# Designing a nanobody against a CopG family transcriptional regulator

Target sequence: MSSSPPDTETYEVTLSRDERWVVHHVLATRLDEALDADERPPEWVLEAIDTLETDGNTDRLTATQADHIYDALAAYVDREETPVRDVDHGTAALEQLEDGRNAQA

Starting nanobody (both chains are numbered sequentially): QVQLQESGGGLVQAGGSLRLSCAASGSISRNNLMGWYRQAPGKEREFVAAILGDIVLTYRDSVKGRFTISRDNAKNTVYLQMNSLKPEDTAVYYCAAIVKQGGSFRDYWGQGTQVTVSS

All structures and outcomes here are predictions from a computed model, plausible but untested by experiment.

## The CDR3 loop and accompanying CDR1 and CDR2 sites

The starting nanobody is the first template. Its Asn31 hydrogen-bonds to target Asp50, while its Phe105 lies against target Glu43, Leu46 and Glu47 and makes a backbone hydrogen bond to Arg40. Is the N31L/F105V design a weaker or stronger partner?

Much weaker, the model predicts, with no reliable binding position. Leucine cannot supply the side-chain hydrogen bond and valine covers less surface than phenylalanine, so either could be responsible.

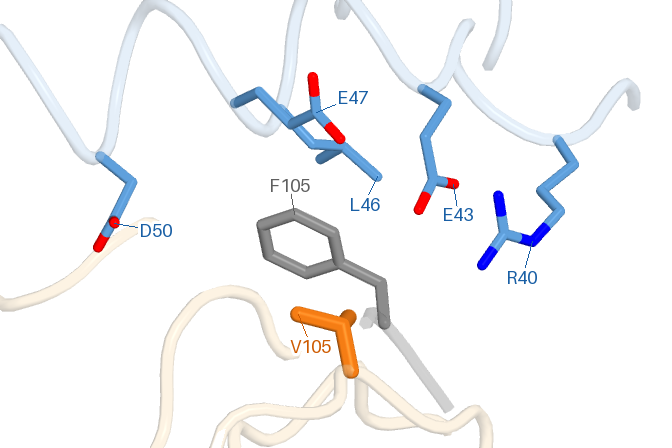
F105V overlaid on the template's pose, with the old side chain gray, the new one orange, and target Arg40, Glu43, Leu46 and Glu47 blue. The close-ups each come from a single predicted structure, whose polar contacts are dashed; only those that persist from model to model count as bonds in the text.

Binder Asp107 rests against target Arg40 and forms a salt bridge with it. Would you expect D107Q to improve, impair or maintain binding?

It is predicted to impair binding severely, leaving the complex poorly defined. Glutamine is polar but neutral, which suggests that the negative charge facing the arginine matters.

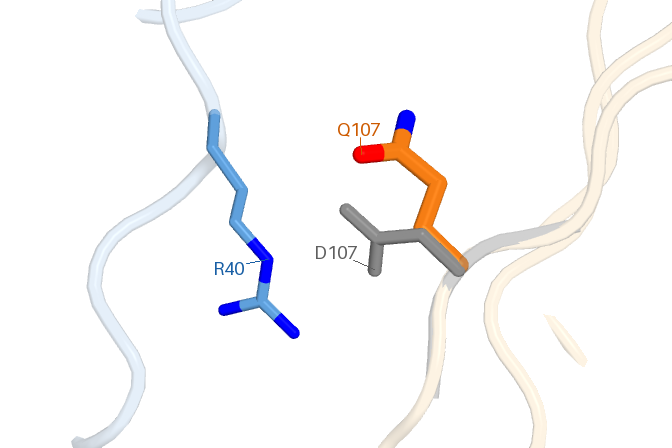
D107Q overlaid on the template's pose, beside target Arg40.

Binder Lys100 forms a salt bridge with target Asp50, and binder Arg106, next to the Phe105 ring, grazes target Arg40. Does K100E/F105L/R106G outperform the template?

No, its computed binding is far poorer and its placement uncertain. Glutamate may repel target Asp50, leucine gives up the ring, and glycine may loosen the loop, but these effects cannot be separated.

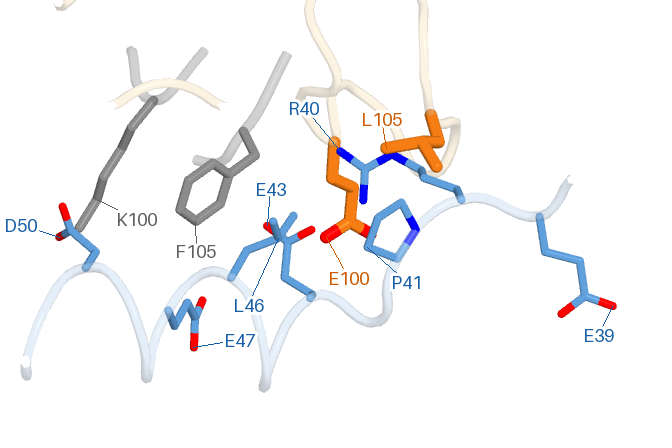
F105L and K100E overlaid on the template's pose, near target Glu43, Leu46, Glu47 and Asp50.

Binder Ile98 sits against target Pro41, near the helix that binder Phe105 covers. Does I98Y/F105V make a weaker or stronger partner?

Weaker, by prediction. Binder Tyr98 reaches target Pro41 and Leu46, binder Val105 keeps the ring's partners and adds a backbone hydrogen bond to target Glu43, and binder Leu57 now meets target Ala28. These added contacts do not explain the decline.

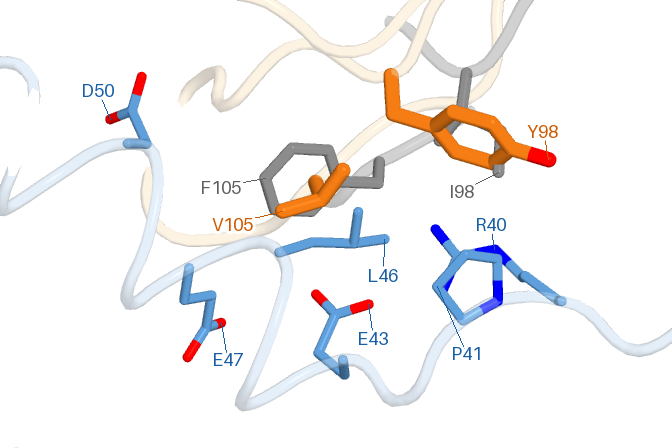
I98Y and F105V with target Arg40, Pro41, Glu43, Leu46 and Glu47.

Binder Thr58 hydrogen-bonds to target Asp32, while binder Ile98 touches target Pro41 and binder Arg106 brushes target Arg40. Should T58R/I98E/R106W improve, impair or maintain binding?

It greatly impairs modelled binding, and no dependable arrangement emerges. Arginine complements aspartate in charge but may be too long here, and glutamate brings charge to a nonpolar contact. None of the substitutions can be blamed individually.

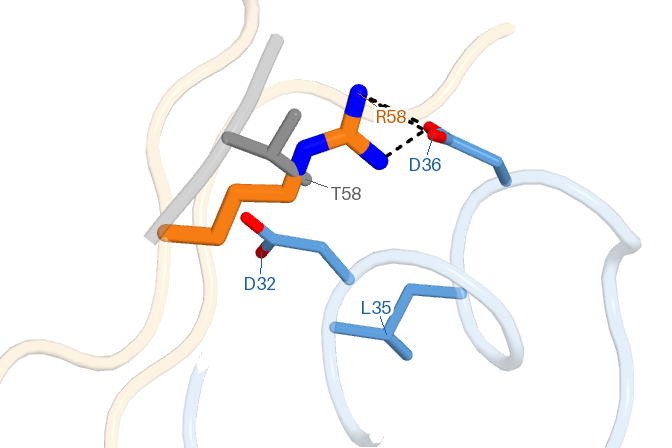
T58R with target Asp32, Leu35 and Asp36.

Binder Ser104 skims target Glu43, which binder Phe105 also contacts. Is it fair to say that S104N/F105I beats the template?

No, it is predicted to fall far short, without a settled position on the target. Branched isoleucine may be a poor replacement for a flat ring, although the asparagine could contribute.

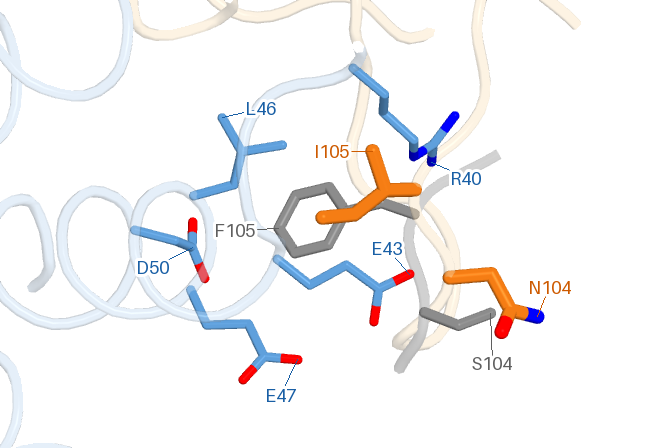
S104N and F105I with target Glu43, Leu46 and Glu47.

Binder Leu52 and Ile98 make nonpolar contacts with target Ile49 and Pro41, respectively. Is L52Y/I98D a weaker or stronger partner?

Far weaker in the model, which cannot place it with confidence. Tyrosine may crowd its site, and aspartate would probably shed water without finding a compensating partner.

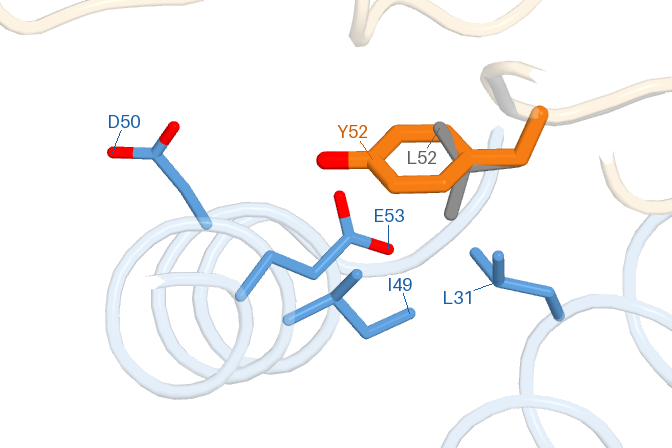
L52Y overlaid on the template's pose, near target Leu31, Ile49, Asp50 and Glu53.

## Around the target helix from Glu43 to Glu53

Binder Lys100 pairs its positive charge with target Asp50. Does K100N improve, impair or maintain binding?

It roughly maintains predicted binding, and the template keeps lysine. Binder Asn100 hardly reaches target Asp50, while binder Ile98 gains contact with target Leu46. The salt bridge therefore seems dispensable in this setting.

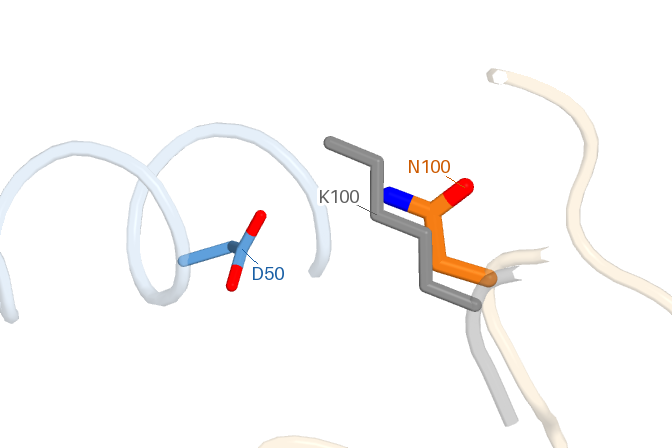
K100N beside target Asp50.

Binder Leu57 leans on target Leu31, and binder Phe105 covers target Leu46 and the nearby glutamates. Does L57W/F105K outperform the template?

No, it is computed to do much worse, with no trustworthy binding geometry. Lysine might suit the acidic surroundings but lacks the ring's broad face, and tryptophan may be too bulky at binder position 57.

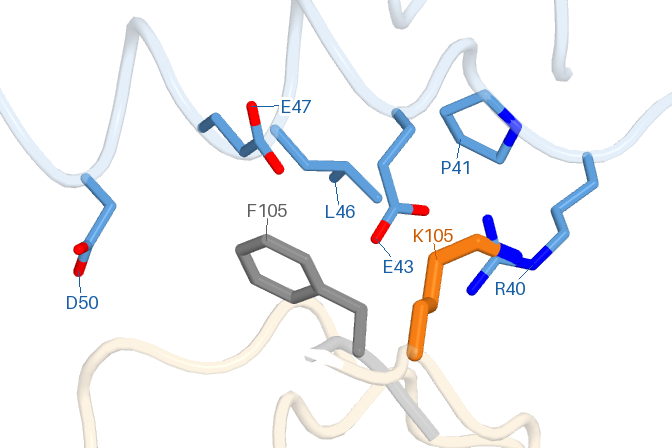
F105K overlaid on the template's pose, near target Glu43, Leu46, Glu47 and Asp50.

Binder Arg30 lightly touches target Glu53, farther along the helix that binder Phe105 rests on. Is R30S/F105I a weaker or stronger partner?

Much weaker, according to the prediction, and its contacts are unresolved. Since the arginine contact is marginal, losing the ring is the likelier cause, though this design does not isolate it.

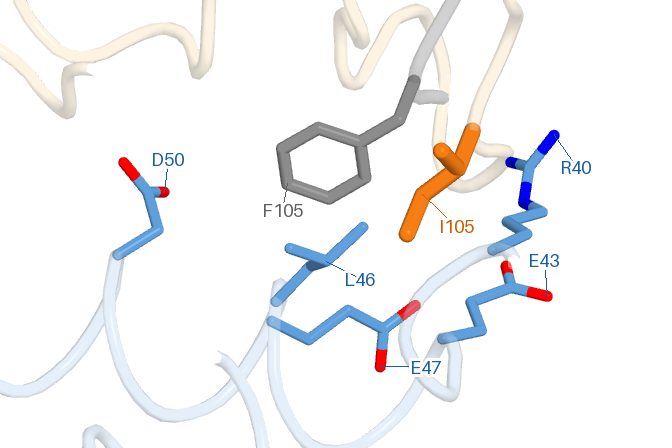
F105I with target Arg40, Glu43, Leu46 and Glu47.

Binder Phe105 spans target Glu43, Leu46 and Glu47. Would you expect F105W to improve, impair or maintain binding?

It improves predicted binding, and this design becomes the template. Binder Trp105 keeps the earlier contacts, extends to target Asp50 and hydrogen-bonds to target Glu47, while binder Ile98 gains target Leu46. Tryptophan probably suits this partly nonpolar, partly acidic surface because it combines a broad ring with a hydrogen-bond donor.

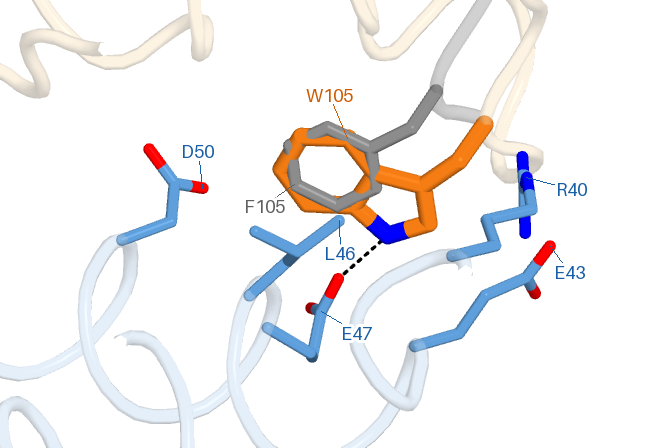
F105W with target Arg40, Glu43, Leu46, Glu47 and Asp50.

## The patch at target Pro41 and Leu46

In the Trp105 template, binder Ile98 nestles against target Pro41 and Leu46. Is it fair to say that I98E outperforms this template?

No, its expected binding is far worse, and the model finds no convincing fit. This lone substitution suggests that the nonpolar patch tolerates negative charge poorly, consistent with the earlier designs carrying an acid here.

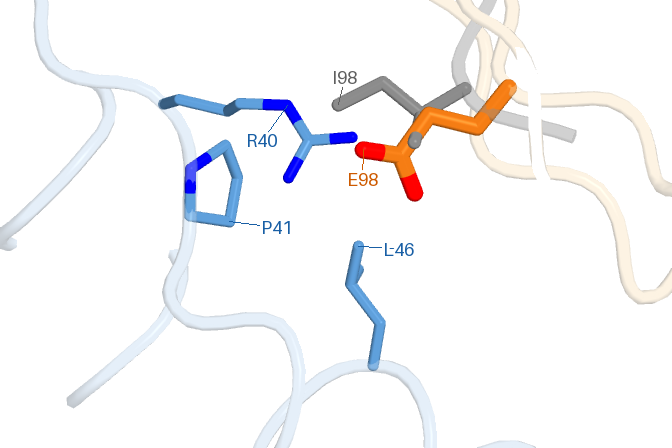
I98E overlaid on the template's pose, near target Arg40, Pro41 and Leu46.

I98L replaces the same isoleucine, against target Pro41 and Leu46, with its isomer. Is the result a weaker or stronger partner?

Much weaker, the model indicates, again without a clear placement. Nonpolar character alone appears insufficient. Isoleucine's branch near the backbone may fit the patch or support the loop, but no contacts are available to confirm this.

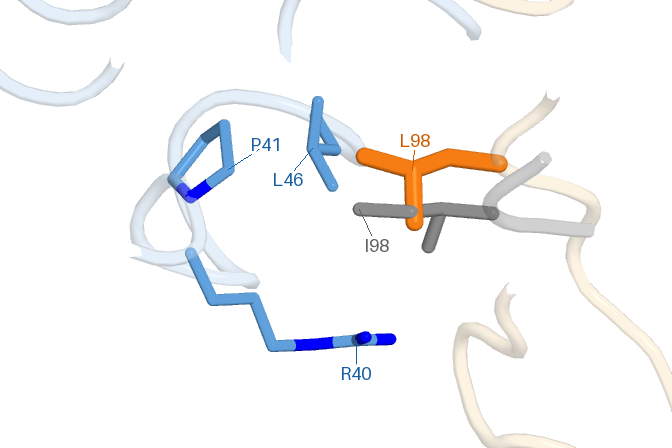
I98L with target Arg40, Pro41 and Leu46.

## CDR1, CDR2 and the contacts around target Asp50

Binder Thr58 hydrogen-bonds to target Asp32, and binder Lys100 now forms salt bridges with target Glu47 and Asp50. Should T58N/K100H improve, impair or maintain binding?

It sharply impairs computed binding and leaves the interface in doubt. The earlier tolerance of K100N points toward the loss of threonine, but histidine is a different replacement and the template has changed, so either substitution could matter.

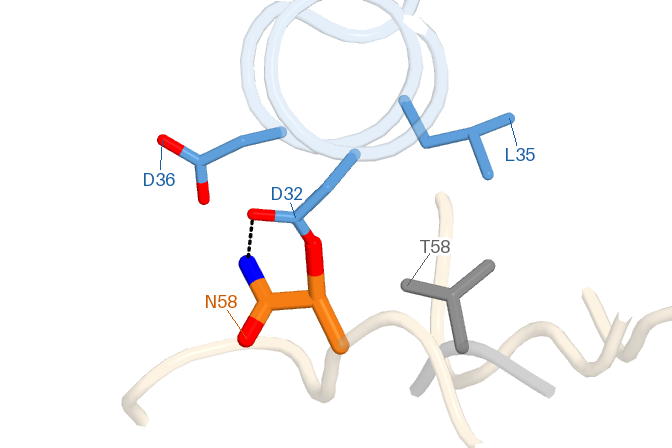
T58N with target Asp32, Leu35 and Asp36.

Binder Leu52 touches target Ile49, whereas binder Ser29 and Val56 have no lasting target contact. Does S29R/L52I/V56I outperform the template?

Yes, it is predicted to bind better, and all three substitutions join Trp105 in the template. Binder Ile52 contacts target Leu31 and Ile49, and binder Ile56 meets target Ala28 and Ile49. Binder Arg29 forms a salt bridge with target Asp50, while binder Lys100 loses its own to that residue. Fuller nonpolar packing, the new charge pair or both may account for the gain.

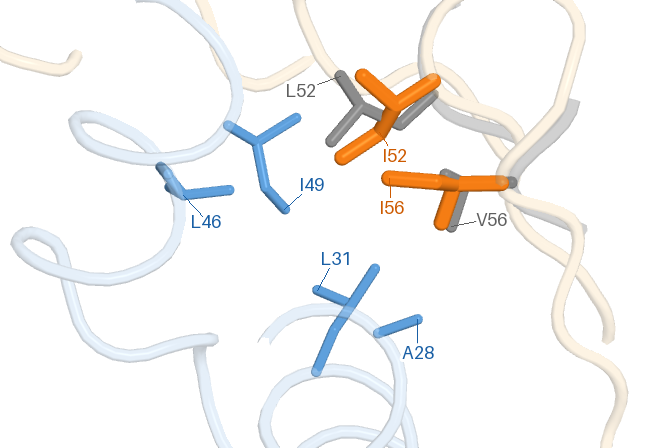
L52I and V56I with target Ala28, Leu31, Leu46 and Ile49.

In this template, binder Asn32 and Ser104 make no consistent contact with the target. Is N32D/S104G a weaker or stronger partner?

Stronger, by prediction, and both substitutions are kept. Neither new residue steadily touches the target, so direct contacts do not explain the result. Binder Lys100 regains its salt bridge with target Asp50, perhaps through a shift in loop shape.

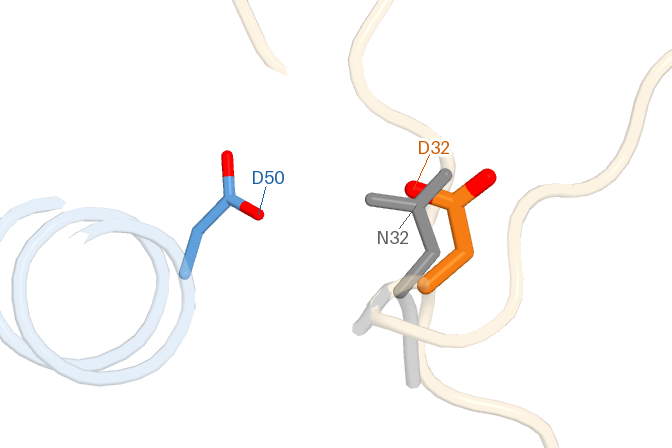
The binder's N32D substitution with target Asp50.

## The whole interface

The best design carries S29R, N32D, L52I, V56I, S104G and F105W. It has a confidently modelled interface and is predicted to bind far better than the starting nanobody.

Final sequence: QVQLQESGGGLVQAGGSLRLSCAASGSIRRNDLMGWYRQAPGKEREFVAAIIGDIILTYRDSVKGRFTISRDNAKNTVYLQMNSLKPEDTAVYYCAAIVKQGGGWRDYWGQGTQVTVSS

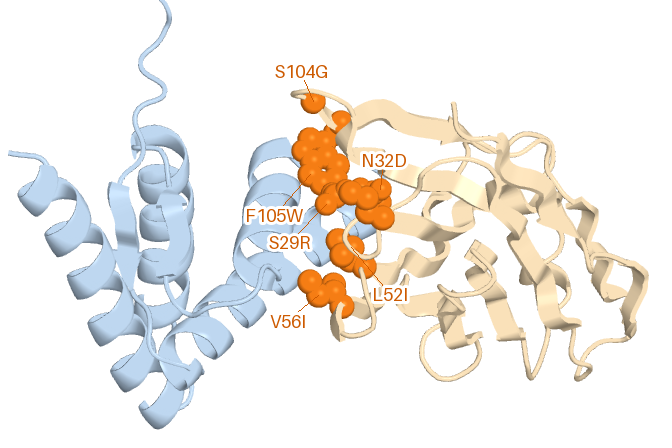
The final complex, with the target pale blue, the binder pale orange and the side chains that differ from the start as orange spheres.

In CDR3, the predictions favor tryptophan at binder position 105 against target Leu46 and its acidic neighbors, isoleucine at 98 against target Pro41 and Leu46, and aspartate at 107 opposite target Arg40. Single substitutions support each choice.

With less certainty, they favor isoleucines at binder positions 52 and 56 over target Ala28, Leu31 and Ile49, and a small hydrogen-bonding threonine at 58 facing target Asp32. Positive or polar side chains suit target Asp50, which meets binder Arg29, Asn31 and Lys100, although the lysine appears replaceable in the starting design. Binder Asp32 and Gly104 are favored as a pair, probably indirectly. In the framework, binder Phe47 contacts target Leu35 and Asp38, and binder Arg60 pairs with that aspartate, but neither is varied.

The predictions argue against acids or even leucine at binder position 98 and against neutralizing binder Asp107. They also discourage nonaromatic side chains at binder position 105, though these appear only alongside other substitutions.